# A minibinder for a 2Fe-2S ferredoxin-type domain

A phenylalanine on a short helix is the landmark of this site, lying between acidic side chains and a loop rich in cysteine and glycine. The target is a 2Fe-2S ferredoxin-type domain-containing protein from a Planctomycetota bacterium, and the binder is an 85-residue minibinder that meets it with helices 3 and 4.

Target sequence: MSKITVISATETKVAEGNGSLLEVCYDHDLPIPFGCQSGKCGICTVKVVDGKLAETSRSEAAILEAFDCGEGVRLACQAHVAGDVVLEPING

Starting binder: SSLRERFRRYVDEIAEVFREYGVDADEDLDRFKEIDGDLLFEMARANAEYMRRLRREGSREARRLIRITIRNFLRMVRKQLRLHQ

This is the structural model for those sequences.
């Protein structure tokens, strides 16, 4: 289990979880917005403020590049937990 | 080809949403329709389908999500136009 901290525009919320970040967020009502959940709309983009998520897959990396996302940005709906992490949603 | 025609149709659907939301990007989207790429096709399809679902829902939250989707899609379009000049 890892400690996931989400700093949104309105609140900071903490949960413990592992595996799919999408599932952890839904299970714990973490304040990250989700849209298409296939990685292609960009609603779920987060900045990794501290710590790491699991290594970015080739498909996620291609989508992040297509969106011209900056360093330290991940698609939360495609990411997996790999330790304690602090995340900041870009879209809310 | 029919894939090319489908791509253009998805982009046209997205352009209609842009206009509905007051975002003037017709020139960029017209140029984007001429770029070829499997990922770009899938991104256009996914976003057109997602925006269609959100438009049908019509809630305040759906409209907020559409604006975010527009911003993200336009950023991607403009990058692709730069790369294909």
């Amino acid at each position: 289990m890892s400690k996931i901290t989400v700093i949104s525009a309105t609140e900071t919320k903490v949960a413990e979880g592992n595996g799919s970040l999408l599932e952890v967020c839904y299970d714990h009502d973490l304040p990250i917005p989700f849209g298409c959940q296939s990685g292609k709309c960009g609603i779920c983009t987060v900045k990794v403020v501290d710590g790491k998520l699991a290594e970015t897959s080739r498909s996620e990396a291609a989508i992040l590049e297509a969106f011209d996302c900056g360093e330290g940005v991940r698609l939360a709906c495609q990411a997996h937990v790999a330790g304690d992490v602090v995340l900041e949603p870009i879209n809310g | 080809s029919s894939l090319r025609e489908r791509f253009r149709r998805y982009v046209d659907e997205i352009a209609e949403v842009f206009r509905e939301y007051g975002v003037d990007a017709d020139e960029d989207l017209d140029r984007f329709k001429e770029i070829d790429g499997d990922l770009l096709f899938e991104m256009a399809r996914a976003n057109a389908e997602y925006m269609r679902r959100l438009r049908r829902e019509g809630s305040r939250e759906a409209r907020r999500l559409i604006r975010i989707t527009i911003r993200n899609f336009l950023r991607m379009v403009r990058k692709q136009l730069r790369l294909h000049q």

None of these binders has been made or assayed, so all structures and binding effects are computed. Each variant carries binder mutations and is compared with the parent sequence, the best design up to that point.

## Around the target's short helix

Following M43S, the target is predicted to be bound far more weakly than by the parent sequence. The binder's Met43 rests against the target's Ala66 and Phe67, and with serine there the complex has no reliable pose. A short, polar side chain presumably leaves this hydrophobic patch uncovered.

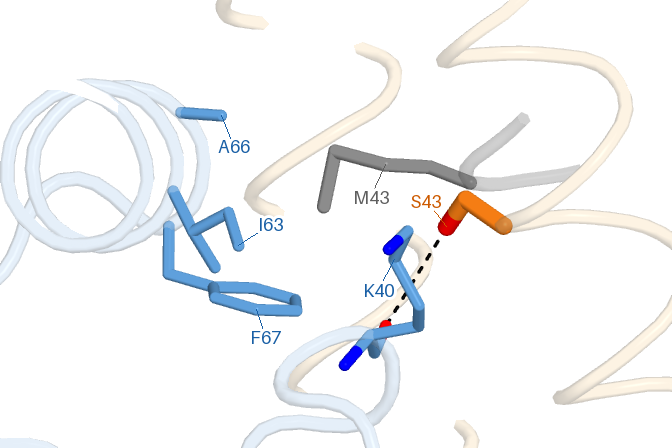
M43S beside the target's Lys40, Ile63, Ala66 and Phe67, with the old side chain in gray, the new one in orange and target residues in blue. The close-ups each come from a single predicted structure, whose polar contacts are dashed; only those that persist from model to model count as bonds in the text.

Note on R75Y with K79L: predicted binding goes down sharply. In the parent, Arg75 hydrogen-bonds to the backbone of the target's Phe67, and Lys79 forms salt bridges with its Glu65 and Asp68. The variant cannot be placed with confidence. Removing two positive charges beside an acidic edge is a plausible cause, though their effects cannot be separated.

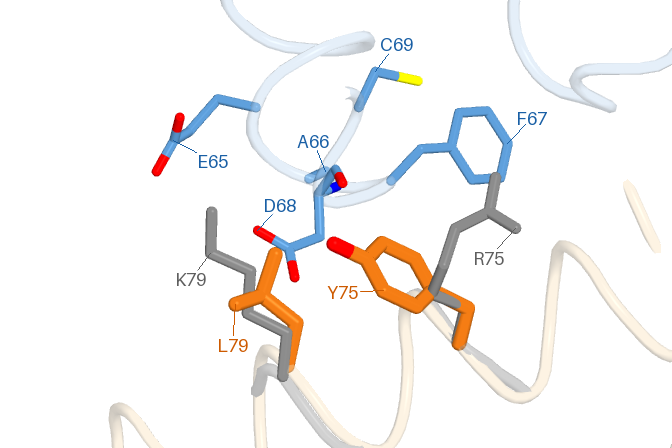
R75Y and K79L, laid onto the earlier design's pose, near the target's Glu65, Phe67 and Asp68.

For N72H with F73V, computed binding is lower. The binder's Asn72 hydrogen-bonds to the backbone of the target's Cys41 and Gly42. Histidine keeps the Gly42 bond and adds one to the target's Asn91, but loses Cys41, which may be the costly part. Binder position 73 only grazes the target's Phe67 with either side chain.

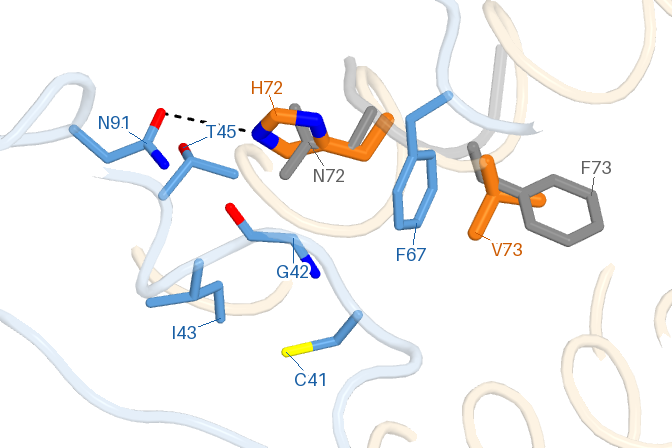
N72H and F73V near the target's Cys41, Gly42, Phe67 and Asn91.

Should the binder carry L39Y and R64Q, its predicted affinity falls steeply. The parent's Leu39 leans on the target's Ala62, while Arg64 hydrogen-bonds to the backbone of the target's Asn91. No dependable pose emerges, so crowding by tyrosine and the shorter reach of glutamine are both only possibilities.

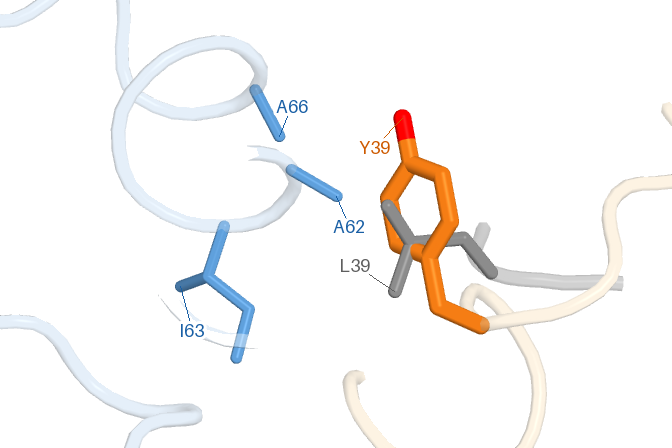
L39Y beside the target's Ala62, Ile63 and Ala66.

## The cysteine loop and its flanks

The Y50K variant is likely, by prediction, to bind less avidly than the parent sequence. The binder's Tyr50 covers the target's Gly35, Cys41 and Ile43. Lysine retains only Gly35, and the binder's Asn72 stops packing against the target's Gly42. A flexible, charged side chain seems a poor cover for this largely nonpolar surface.

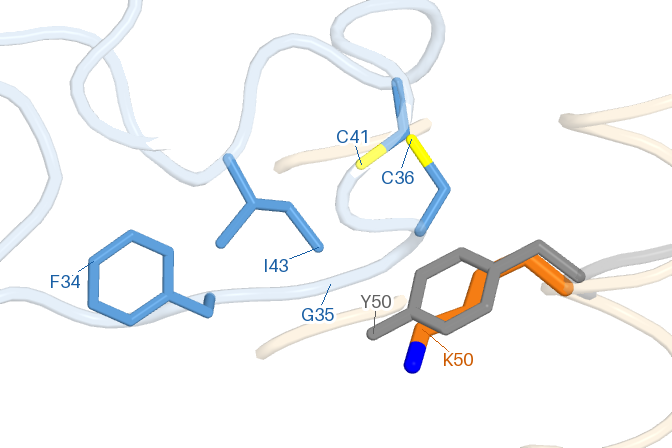
Y50K near the target's Gly35, Cys41 and Ile43.

L65F with N72G probably impairs binding in the model. Phenylalanine keeps the parent leucine's contact with the target's Ile43 and reaches its Pro33 as well. Glycine, however, gives up the hydrogen bonds to the target's Cys41 and Gly42 and tends to destabilize helices, making it the likelier source of the loss.

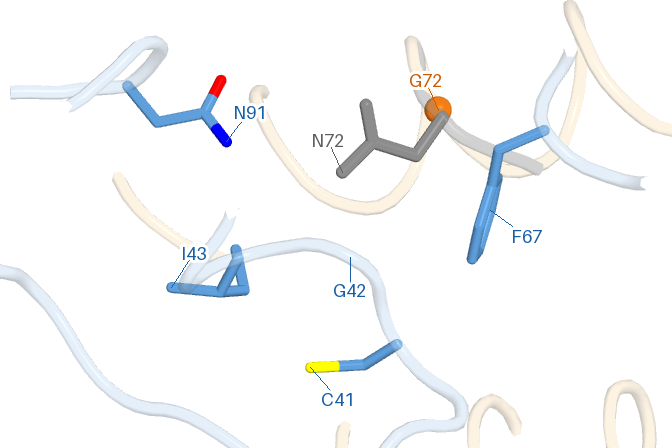
N72G opposite the target's Cys41, Gly42 and Phe67.

Following N47Q and K79E, binding is predicted to be much weaker, and the pose becomes uncertain. The parent's Asn47 hydrogen-bonds to the backbone of the target's Lys40, a geometry that the longer glutamine may not reproduce. Glutamate at binder position 79 would also replace attraction to the target's Glu65 and Asp68 with repulsion. Either change could be responsible.

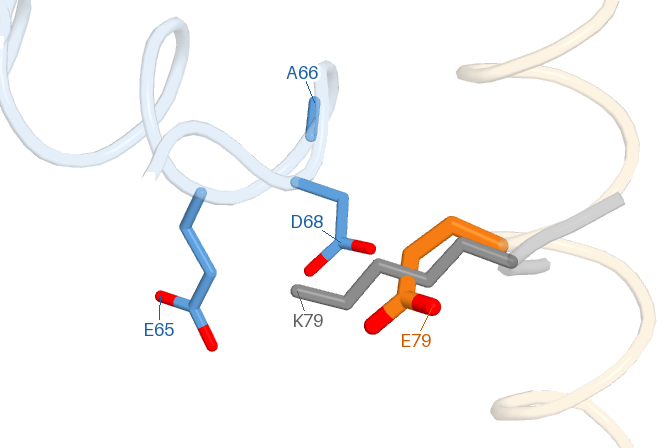
K79E beside the target's Glu65, Ala66 and Asp68.

Note on R64H with L65I: computed binding drops a long way. The parent's Arg64 bonds to the backbone of the target's Asn91, and Leu65 sits against its Ile43. Histidine has less reach than arginine, and isoleucine branches closer to the backbone than leucine, but without a trustworthy pose neither can be singled out.

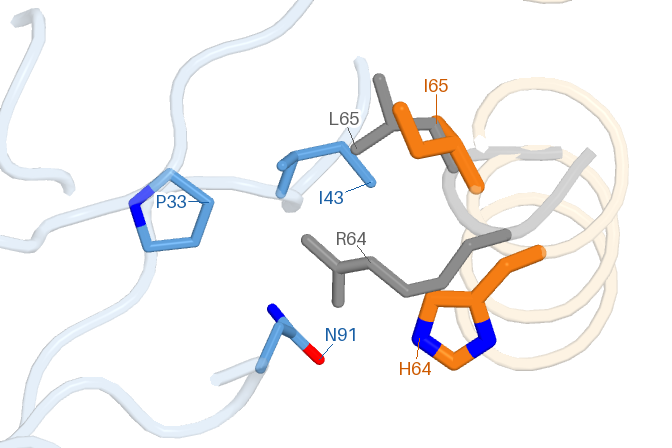
R64H and L65I near the target's Pro33, Ile43 and Asn91.

## The polar rim and neighboring positions

For R71K with L83E, predicted binding is higher. The binder's Arg71 hydrogen-bonds to the target's Asn91, whereas lysine hardly reaches it. Leu83 has no lasting target contact, and its replacement puts a negative charge near the target's Glu65. These contacts do not explain the gain. Both mutations are carried into the new parent sequence.

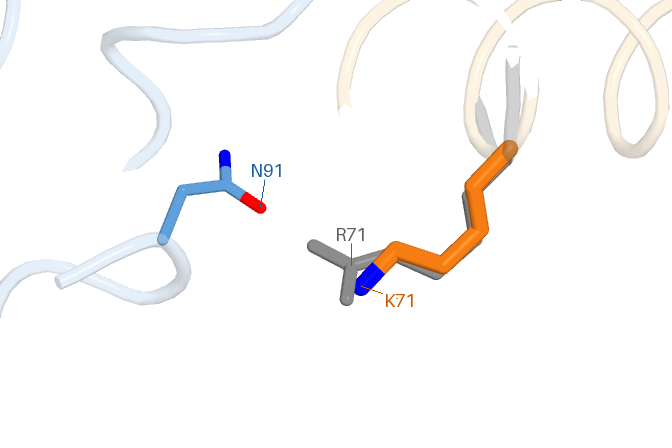
R71K beside the target's Asn91.

Should the binder carry N47F and R75Y, its affinity is expected to fall markedly. Phe47 packs against the target's Lys40, Cys41 and Phe67 but cannot make asparagine's backbone hydrogen bond. Tyr75 hydrogen-bonds to the target's Asp68, yet loses arginine's bonds to the backbone of Phe67 and Asp68. Binder residues Tyr50, Asn72 and Lys79 also shed contacts. Aromatic packing apparently does not make up for the lost backbone bonds.

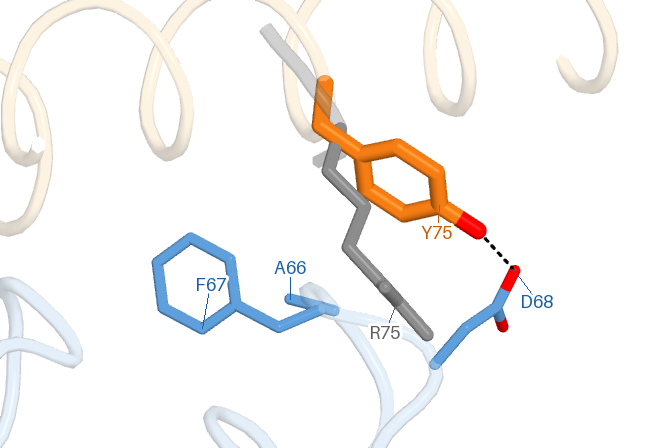
R75Y next to the target's Ala66, Phe67 and Asp68.

The variant with A46Q and L65I is predicted to bind far less avidly than the parent sequence. Gln46 keeps alanine's contact with the target's Lys40 and adds a hydrogen bond to its Ser38, while Ile65 still meets the target's Ile43. Elsewhere, the binder's Leu39 replaces Glu42 against Lys40, and Arg75 no longer packs on the target's Phe67. The larger glutamine may shift the binder, although L65I now appears in a second unfavorable pair.

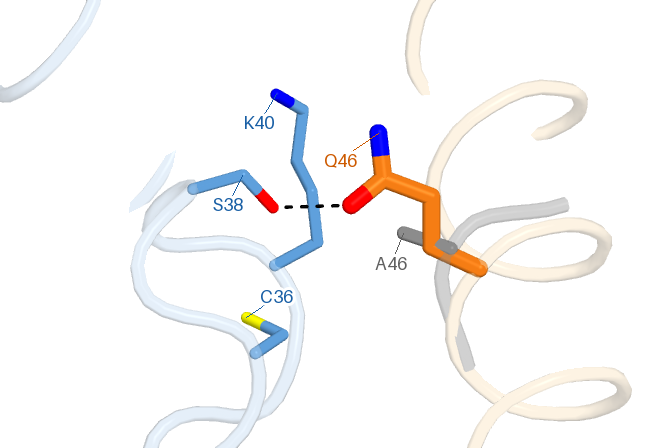
A46Q near the target's Cys36, Ser38 and Lys40.

R53E with I68V probably makes little difference to predicted binding, and the parent sequence is kept. The binder's Arg53 only brushes the target's Cys36, and glutamate makes no persistent contact. Valine preserves isoleucine's packing against the target's Ile43 and Asn91. The salt bridge from the binder's Lys79 to the target's Asp68 disappears with no evident net cost.

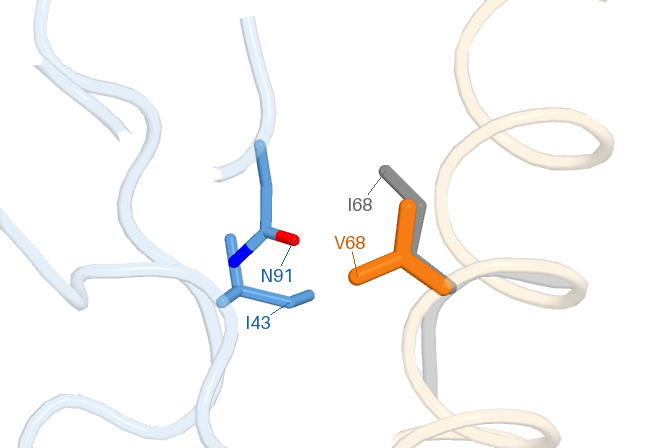
I68V beside the target's Ile43 and Asn91.

Following K71Y and N72V, the target is predicted to be bound much less well. Tyrosine loses lysine's faint contact with the target's Asn91. Valine still lies against the target's Gly42 and Phe67, but its side chain cannot hydrogen-bond to the loop backbone. Binder residues Tyr50, Leu65 and Arg75 lose packing too. Every replacement of Asn72 has forfeited the bond to the target's Cys41, suggesting that it matters, though each came with a second mutation.

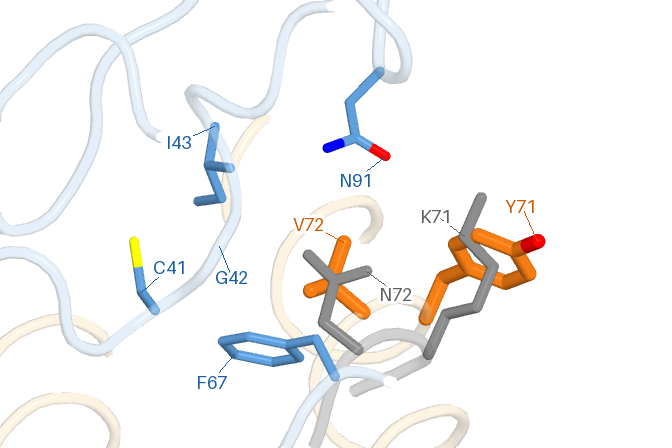
K71Y and N72V near the target's Cys41, Gly42, Phe67 and Asn91.

Note on E42K with R75T: modelled binding goes down. Binder position 42 packs against the target's Lys40 with either side chain, though lysine brings a like charge. Threonine scarcely reaches the target's Phe67 and Asp68, where arginine both packs and bonds to the backbone. That lost reach may explain the decline, with the charge reversal possibly contributing.

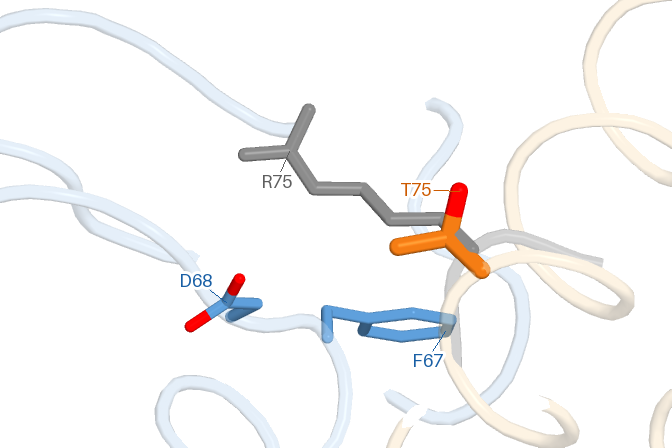
R75T opposite the target's Phe67 and Asp68.

## The nonpolar surfaces at Ile43 and Phe67

For T69V with M76F, computed binding is higher. The binder's Thr69 only skims the target's Cys41 and Ile43, whereas valine, similar in shape but without the hydroxyl, settles against Ile43. Phe76 takes over methionine's contacts with the target's Ala66 and Phe67. The binder's Met43 moves from Ala66 to the target's Ile63, and its Leu39 and Glu42 each lose a contact. Better hydrophobic fit at either mutated position could account for the gain, and both mutations join the parent sequence.

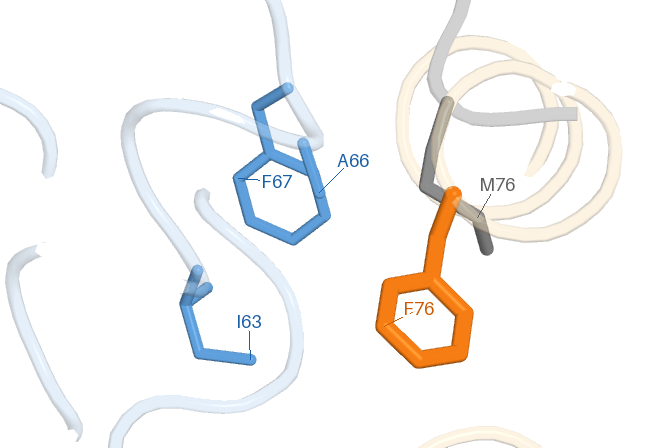
M76F beside the target's Ile63, Ala66 and Phe67.

Should the binder carry I68L, its predicted affinity falls sharply. Leucine touches the target's Ile43 and Asn91 just as isoleucine does, and the binder's Asn72 and Arg75 even gain hydrogen bonds. However, its Leu39 and Met43 leave the target's Ile63, and Arg64 loses its bond to the Asn91 backbone. Since valine was tolerated here within a pair, branching at the beta carbon may help seat the binder.

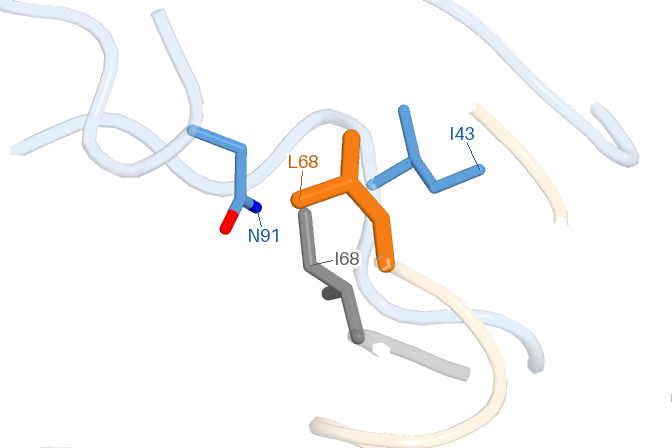
I68L against the target's Ile43 and Asn91.

The Y50L variant is likely, by prediction, to bind more avidly than the parent sequence. Leucine keeps tyrosine's contacts with the target's Gly35 and Cys41 and exchanges Ile43 for Cys36. Taken with the lysine result, this suggests that the loop suits a compact, nonpolar side chain. Y50L is kept.

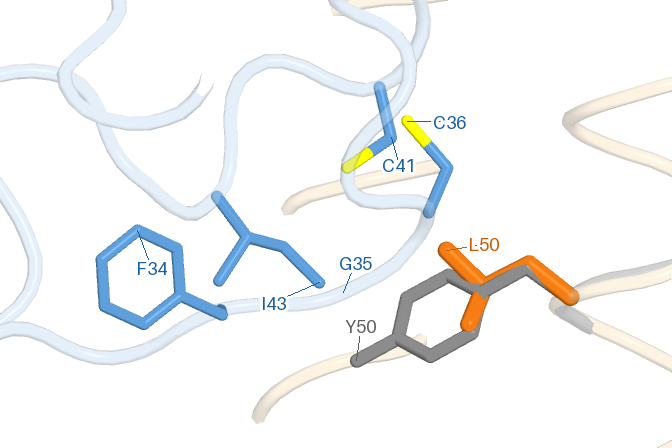
Y50L near the target's Gly35, Cys36, Cys41 and Ile43.

## The complete interface

The best design combines Y50L, T69V, R71K, M76F and L83E. It is predicted to bind far better than the starting binder, with a confidently modelled interface.

Final binder: SSLRERFRRYVDEIAEVFREYGVDADEDLDRFKEIDGDLLFEMARANAELMRRLRREGSREARRLIRIVIKNFLRFVRKQLREHQ

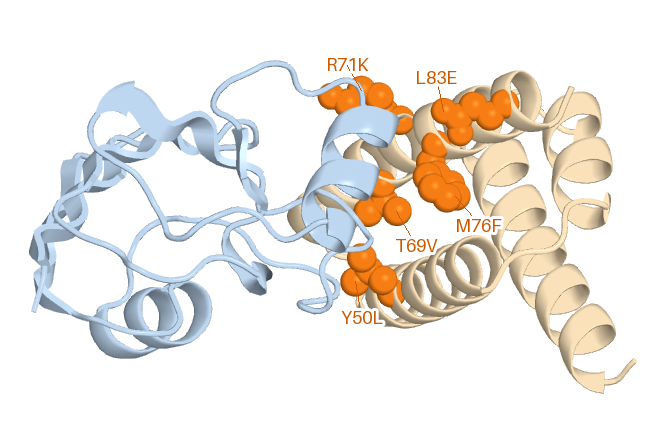
The whole final complex, with the target in pale blue, the binder in pale orange and side chains that differ from the start as orange spheres.

The predictions favor hydrophobic cover on both the target's helix and its cysteine loop. Binder residues Leu39, Met43 and Phe76 cover the patch formed by the target's Ile63, Ala66 and Phe67. The binder's Leu50 fits against the target's Gly35, Cys36 and Cys41, while its Leu65, Val69 and beta-branched Ile68 surround the target's Ile43.

They also favor polar side chains that reach the target's backbone: Asn47 to Lys40, Asn72 to Cys41, Arg64 to Asn91 and Arg75 to Phe67, naming the binder residue first. A positive charge at binder position 79 complements the target's Glu65. These preferences are less certain because they rest on paired mutations.

The clearest binder residues to avoid are serine at 43, lysine at 50 and leucine at 68. Paired variants also argue for keeping position 46 small, and against trading a backbone hydrogen bond for extra bulk.